Biochemist: How does an antibody grip a site crowded with arginines, yet dotted with acidic and hydrophobic side chains? Our target is the HTH LytTR-type domain of Vibrio vulnificus VV1_0503, an uncharacterized response regulatory protein.

Target: IPCIGHNRIVIMATESVECAYSDISGVHVRSASQTASTQLTLKVLEEKTSLVRCHRQYLISIKAISEIKLLENGLAEIITKTGFEVPVSRRYLKLLKEMLGL

Starting Fv: VH: EVQLVQSGAEVKKPGSSVKVSCKASGYTSDYDVYSWVRQAPGQGLEWMGEIALDIDQAYYAQKFQGRVTITADESTSTAYMELSSLRSEDTAVYYCARGTIADHAFDYWGQGTLVTVSS VL: NFMLTQPHSVSESPGKTVTISCTRSSGSISSSYLQWYQQRPGSAPTTVIYRGSSRPSGVPDRFSGSIDSSSNSASLTISGLKTEDEADYYCQSYDLYEEIYVFGGGTKLTVL

Computed backbone of the complex, before any changes:
Amino acid sequence: IPCIGHNRIVIMATESVECAYSDISGVHVRSASQTASTQLTLKVLEEKTSLVRCHRQYLISIKAISEIKLLENGLAEIITKTGFEVPVSRRYLKLLKEMLGL
Amino acid sequence: EVQLVQSGAEVKKPGSSVKVSCKASGYTSDYDVYSWVRQAPGQGLEWMGEIALDIDQAYYAQKFQGRVTITADESTSTAYMELSSLRSEDTAVYYCARGTIADHAFDYWGQGTLVTVSS
Amino acid sequence: NFMLTQPHSVSESPGKTVTISCTRSSGSISSSYLQWYQQRPGSAPTTVIYRGSSRPSGVPDRFSGSIDSSSNSASLTISGLKTEDEADYYCQSYDLYEEIYVFGGGTKLTVL
């Protein structure tokens, strides 16, 4: 995954990525050691990697999930192995549970 | 510095469809969202749905699921909202609005399009 | 999903201060997803507060926003009221998990 770092382009290995997300500053990819920006869209990342969509703004690596925190009204939040919090929207919750055998 | 110009008012019969356009001009930021919000006469604002351009995906309020289709043509900087199976209670001013996917806010609004549904 | 409840109307004299409340029915209210819009008759809404307390360029500093976690509510405060402030005011939030936007019912501000 090509990413933009300080005065350079950084290539981040897709297997090292825990999650990808979008915010007001763009699309970011997060590994255990760093977070970097990319010009790729979440749609392209979803198509080209093993990352799974869990929210309109978030993709998650199944391997990076440490726990799923149950919230009110049957909603959920992912906690990654490095402690990063990732929301799961209702639209994707059922599919995510099925992928995890829940 | 962003302007949203919507198509003109429409009068429709019950059971028909309407398609409202919203053309953006001026400086636009990356990761645009086009949302549609309506306001019936004397009533409040009601969110209908939006399209997130960065992921090319539309999201709809449950009330409108199955009746509304939101699309965008990035080559013309134009978003569209089509509402089908019109009823008299769909009479409203329809606004397009712009923001970014992460702001969850409506930074710029179009002038509104009055759609009147009458027999 | 949740509702945002606003008073139907408020009124106050020029030069005075008014506060408009916006109470979220379920789940915690968040400044990250809380906006206020002003709508004058016949016009589209415009933003007066975003992210709970920030003002867009061109909005006077007599407009302020705040969040009260204990009452699960947001407030829009307008000091030094002017007749031009007479409008409808809407709070708006976003349900992160349902991926939907929610508007409050609106508050009609009358400046007497």

Structural biologist: All structures and outcomes here are computed predictions about the interface, not measurements. Numbering is sequential along each chain; binder residues carry VH or VL, and the rest are the target's.

Biochemist: What does the first round, VH Y31S + VH E50Q + VL E99A, do?

Structural biologist: Predicted affinity decreases sharply, and no reliable pose emerges. Beforehand, VH Y31 has no stable contact, while VH E50 pairs with R56 and VL E99 with R91. Removing those charges is the likely cause.

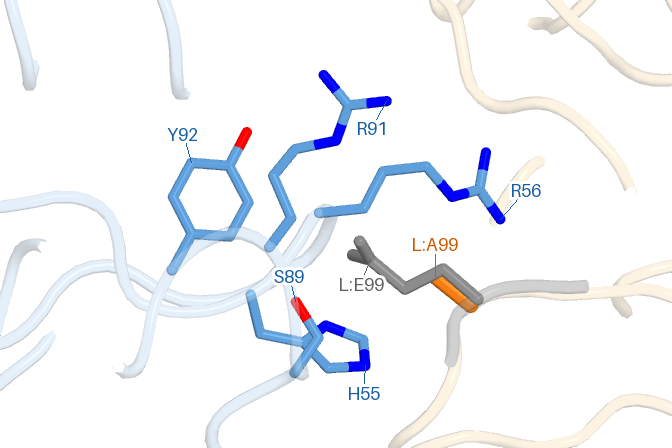
VL E99A near R56 and R91, with the old side chain gray, the new orange and target residues blue. Each close-up shows one of several predicted models, with close polar atoms joined by dashes; the text goes by what most predictions agree on, which may be fewer bonds.

Biochemist: And VH I55D + VH D56S + VL Y97L?

Structural biologist: That is expected to hurt badly, again leaving the pose uncertain. It may disrupt VH I55's packing against R53 and R56, VH D56's salt bridge to K43, or VL Y97's fit against L71, L75 and P87.

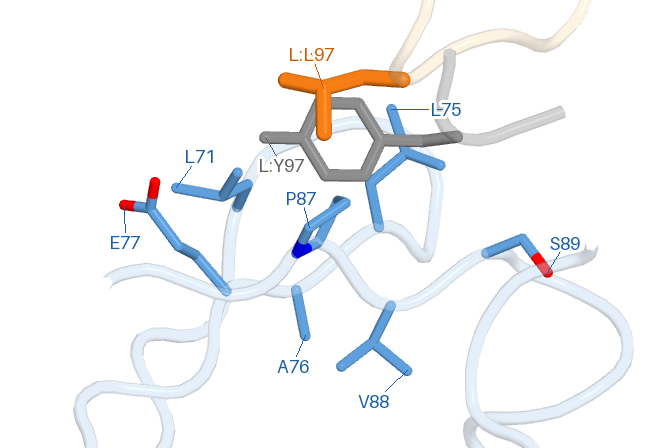
VL Y97L near target L71, L75 and P87.

Biochemist: VH H104N alone?

Structural biologist: Predicted affinity hardly moves. Asparagine keeps histidine's hydrogen bond to Q57 and adds one to R56, without evident benefit. The starting design remains the reference, our best so far.

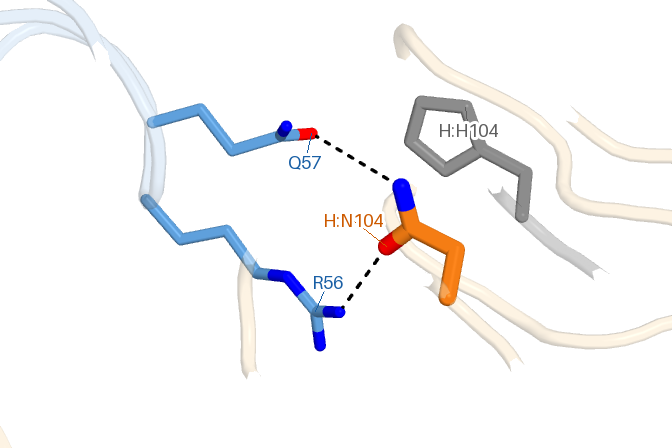
VH H104N beside target R56 and Q57.

Biochemist: What about VH D56Y + VH Y59E + VH A102N?

Structural biologist: This is predicted to bind more tightly and becomes the reference. VH E59 forms a salt bridge with R91, where tyrosine only packed. VH N102 hydrogen-bonds to S22 and the I24 backbone, where alanine rested against D23 and I24. Together these may outweigh the K43 bridge that VH Y56 gives up.

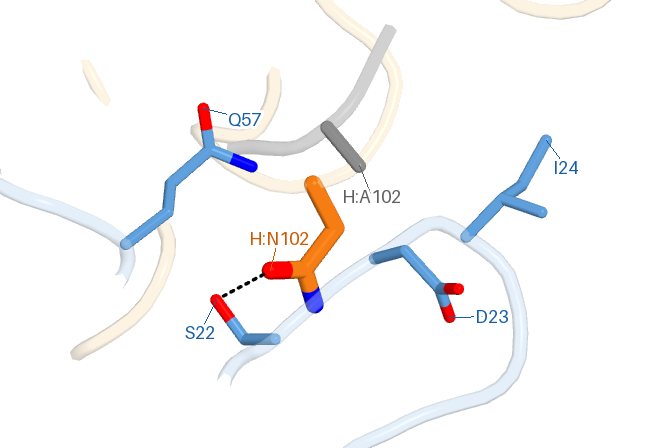
VH A102N beside target S22, D23 and I24.

Biochemist: From there, VH E50Q + VH A52I + VL L96S?

Structural biologist: Expected affinity is greatly reduced, with no trustworthy pose. Glutamine cannot replace VH E50's salt bridge to R56, and serine lacks the bulk VL L96 sets against H55, Y58 and P87. VH A52 only grazes R56. No single change can be blamed.

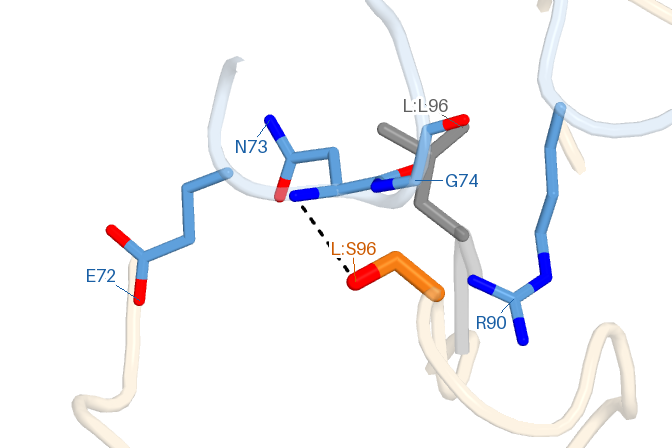
VL L96S near target N73 and R90, with the old binder overlaid on the new pose.

Biochemist: How about VH I101L + VH N102A + VH H104N, all in CDR-H3?

Structural biologist: They are expected to hurt. The pose shifts: VH L101 and VH N104 leave Q57 and hydrogen-bond to R56, while VH A102 trades S22, D23 and I24 for Q57. The loop apparently fits less well.

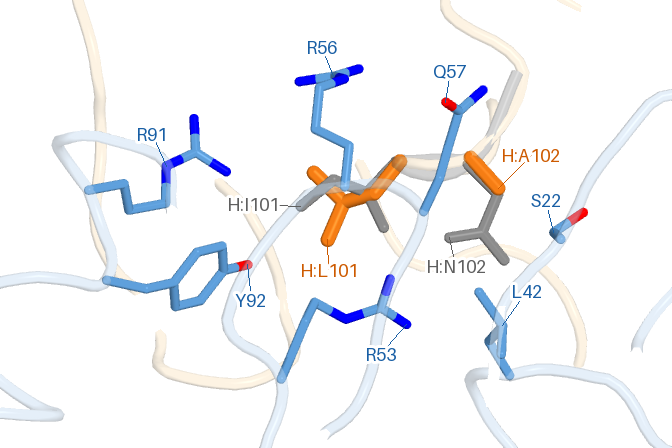
VH I101L + VH N102A near target R56 and Q57, with the old binder overlaid on the new pose.

Biochemist: VH Q57Y, in CDR-H2?

Structural biologist: Predicted affinity stays level. Tyrosine still lies against R91 but loses the hydrogen bond to Y92, and VH E59's salt bridge disappears. New VH Y31 contacts with L42 and K43 may compensate.

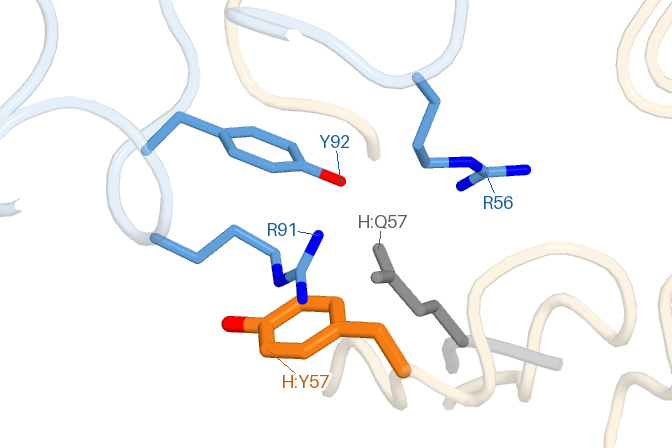
VH Q57Y beside target R91 and Y92.

Biochemist: And VH Q57A + VH N102R + VL Y101R?

Structural biologist: Predicted affinity increases slightly, so all three enter the reference. The contacts don't explain it: VH A57 and VH R102 keep packing against R91 and D23, respectively, but lose hydrogen bonds, and neither residue at VL 101 steadily touches the target.

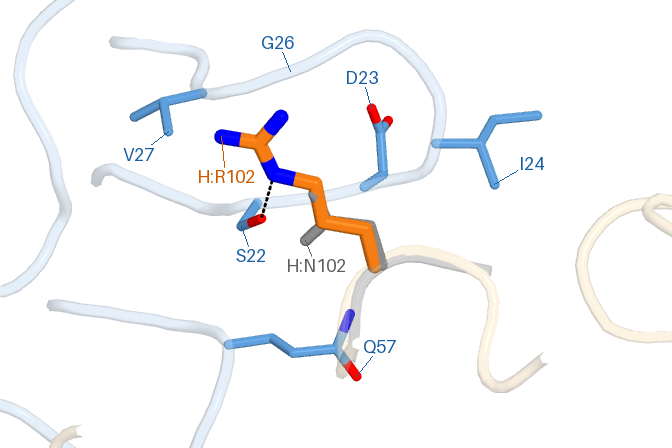
VH N102R near target S22, D23 and I24.

Biochemist: What does VH H104N do in this background?

Structural biologist: It is expected to make little difference. This time the Q57 hydrogen bond goes and asparagine merely brushes R56, suggesting that bond is dispensable.

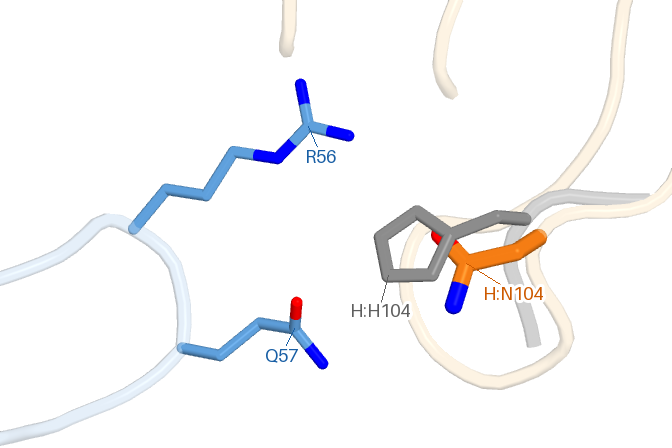
VH H104N near target R56 and Q57.

Biochemist: And next door, VH D103I?

Structural biologist: The variant is predicted to bind more weakly. Both side chains touch I24, but VH I101 loses its packing against R56 and Q57. Aspartate may support the loop's shape in a way that hydrophobic isoleucine cannot.

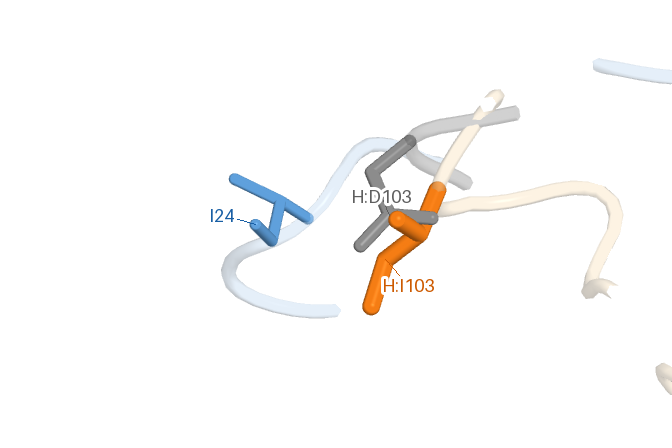
VH D103I beside target I24.

Biochemist: What of VH A57E + VH A58T + VH R102A?

Structural biologist: Predicted affinity is essentially unchanged, so the reference stands. VH E57 adds a salt bridge to R91 and a hydrogen bond to Y92, VH T58 keeps the backbone bond to R91, and VH A102 touches S22 as well as D23. The cost of stripping water from glutamate might offset the gains.

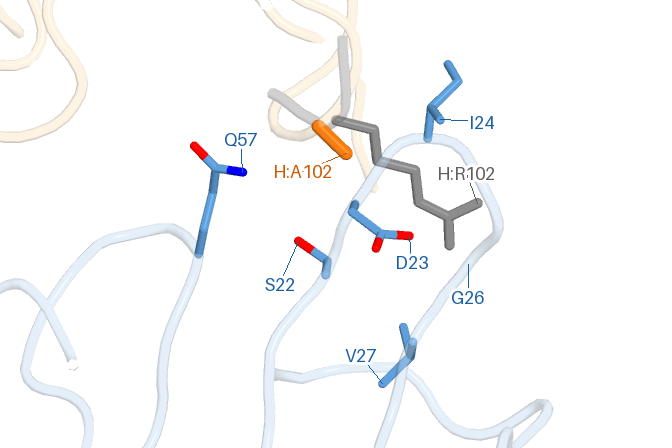
VH R102A beside target S22 and D23.

Biochemist: Then VH A57E + VH R102A + VH D103T?

Structural biologist: This is expected to reduce affinity greatly. VH E57 again bonds to R91 and Y92, and VH A102 touches D23 and I24. VH T103 stays on I24, but VL R51 loses that residue and VH I101 loses its R56 packing. Comparison with the previous round points to VH D103T, without isolating it.

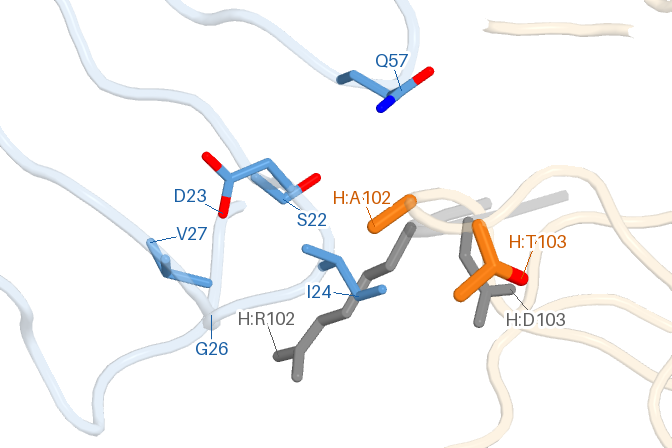
VH R102A + VH D103T near target D23 and I24.

Biochemist: VH Y31T + VH A57W + VH H104N?

Structural biologist: Binding is predicted to stay about the same. VH T31 gives up tyrosine's contacts with T41 and L42, and VH N104 lets go of Q57. The broad ring of VH W57 reaches R56 as well as R91, perhaps making up the difference.

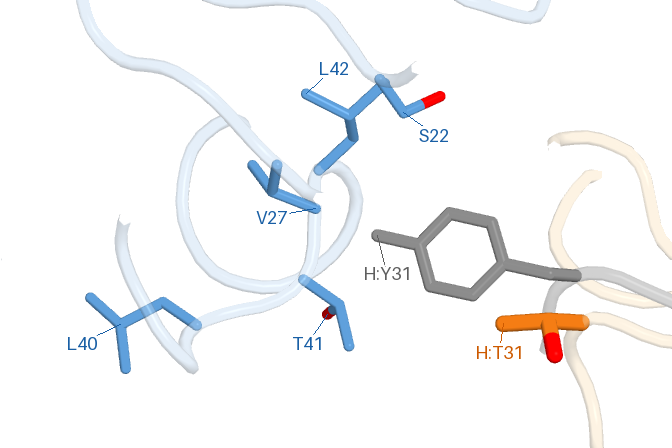
VH Y31T near target T41 and L42.

Biochemist: How does VH A57Y + VH R102S + VL Y97M fare?

Structural biologist: Predicted affinity decreases. VL M97 keeps P87 and gains L75, but lacks tyrosine's L71 contact and hydrogen bond to E77. VH Y57 stays against R91, which loses its bonds to VH A58 and VH E59. A new bond from VH S102 to the D23 backbone seems insufficient compensation.

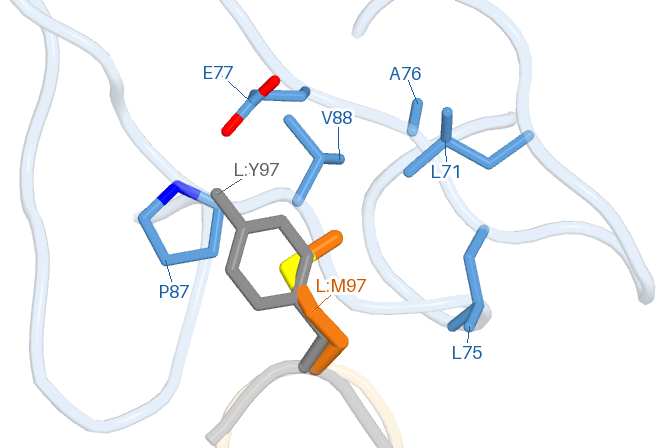
VL Y97M among target L71, L75, E77 and P87.

Biochemist: And VH R102A by itself?

Structural biologist: It is expected to enhance affinity and gives a new reference. Arginine lies against D23 without forming a salt bridge, whereas alanine fits against both S22 and D23. Plausibly, the long charged chain costs more to hold in place than it returns.

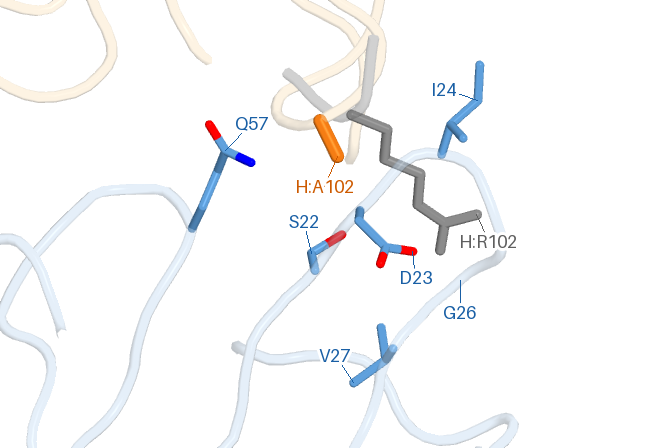
VH R102A near target S22, D23 and I24.

Biochemist: What about VH A52I + VH E59Y + VH A102R?

Structural biologist: That combination is predicted to bind more weakly. VH I52 gains contact with R56, but VH Y59 replaces the R91 salt bridge with packing and a hydrogen bond. VH R102 trades S22 for a backbone bond to I24; since it reverses the previous round, it probably contributes.

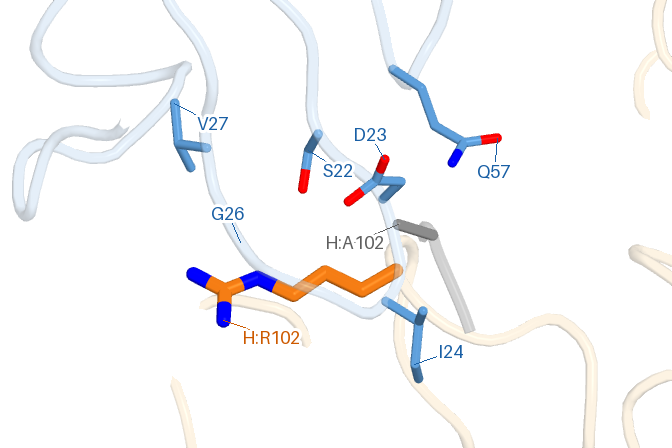
VH A102R beside target S22, D23 and I24.

Biochemist: And VH A57R + VH A58T + VH H104N?

Structural biologist: Predicted affinity decreases steeply. VH R57 hydrogen-bonds to Y92 but puts positive charge beside R91. VH T58 retains the backbone bond to R91, while VH N104 loses the bond to Q57. Those two changes appear in neutral rounds, so repulsion is the likeliest explanation.

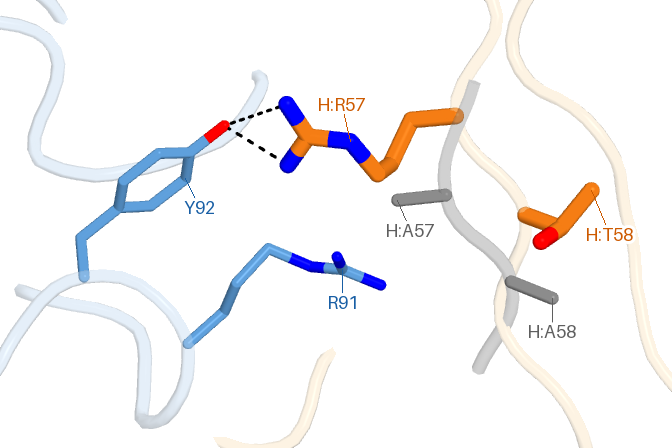
VH A57R + VH A58T beside target R91 and Y92.

Biochemist: Which design comes out best?

Structural biologist: The reference produced by VH R102A alone. It differs from the start by VH D56Y + VH Q57A + VH Y59E + VL Y101R, with VH 102 back to alanine. It is predicted to bind far more tightly than the start, though confidence in its interface is moderate.

Its sequence: VH: EVQLVQSGAEVKKPGSSVKVSCKASGYTSDYDVYSWVRQAPGQGLEWMGEIALDIYAAEYAQKFQGRVTITADESTSTAYMELSSLRSEDTAVYYCARGTIADHAFDYWGQGTLVTVSS VL: NFMLTQPHSVSESPGKTVTISCTRSSGSISSSYLQWYQQRPGSAPTTVIYRGSSRPSGVPDRFSGSIDSSSNSASLTISGLKTEDEADYYCQSYDLYEEIRVFGGGTKLTVL

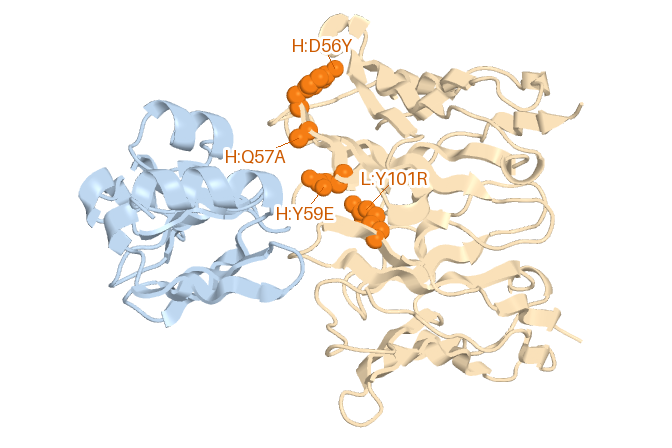
The final complex, with the target pale blue, the binder pale orange and side chains differing from the start as orange spheres.

Biochemist: So what does this target want from a binder?

Structural biologist: The predictions favor acids facing its arginines: VH E50 at R56, VH D54 at R53, VH E59 at R91 and VL E98 at R90. Hydrophobic packing surrounds them, with VH I55 and VH I101 against R56, VL L96 against H55 and P87, and VL Y97 against L71 and P87 while hydrogen-bonding to E77. None of these is changed alone, so their individual worth is inferred.

Single changes favor alanine over arginine at VH 102 and aspartate over isoleucine at VH 103. VH 104 accepts histidine or asparagine, and VH 57 appears to tolerate small, aromatic or acidic residues. The predictions argue against positive charge at VH 57, beta-branched residues at VH 103, neutralizing the bridging acids, and trimming the CDR-L3 packing residues. Extra hydrogen bonds alone do not guarantee higher predicted affinity.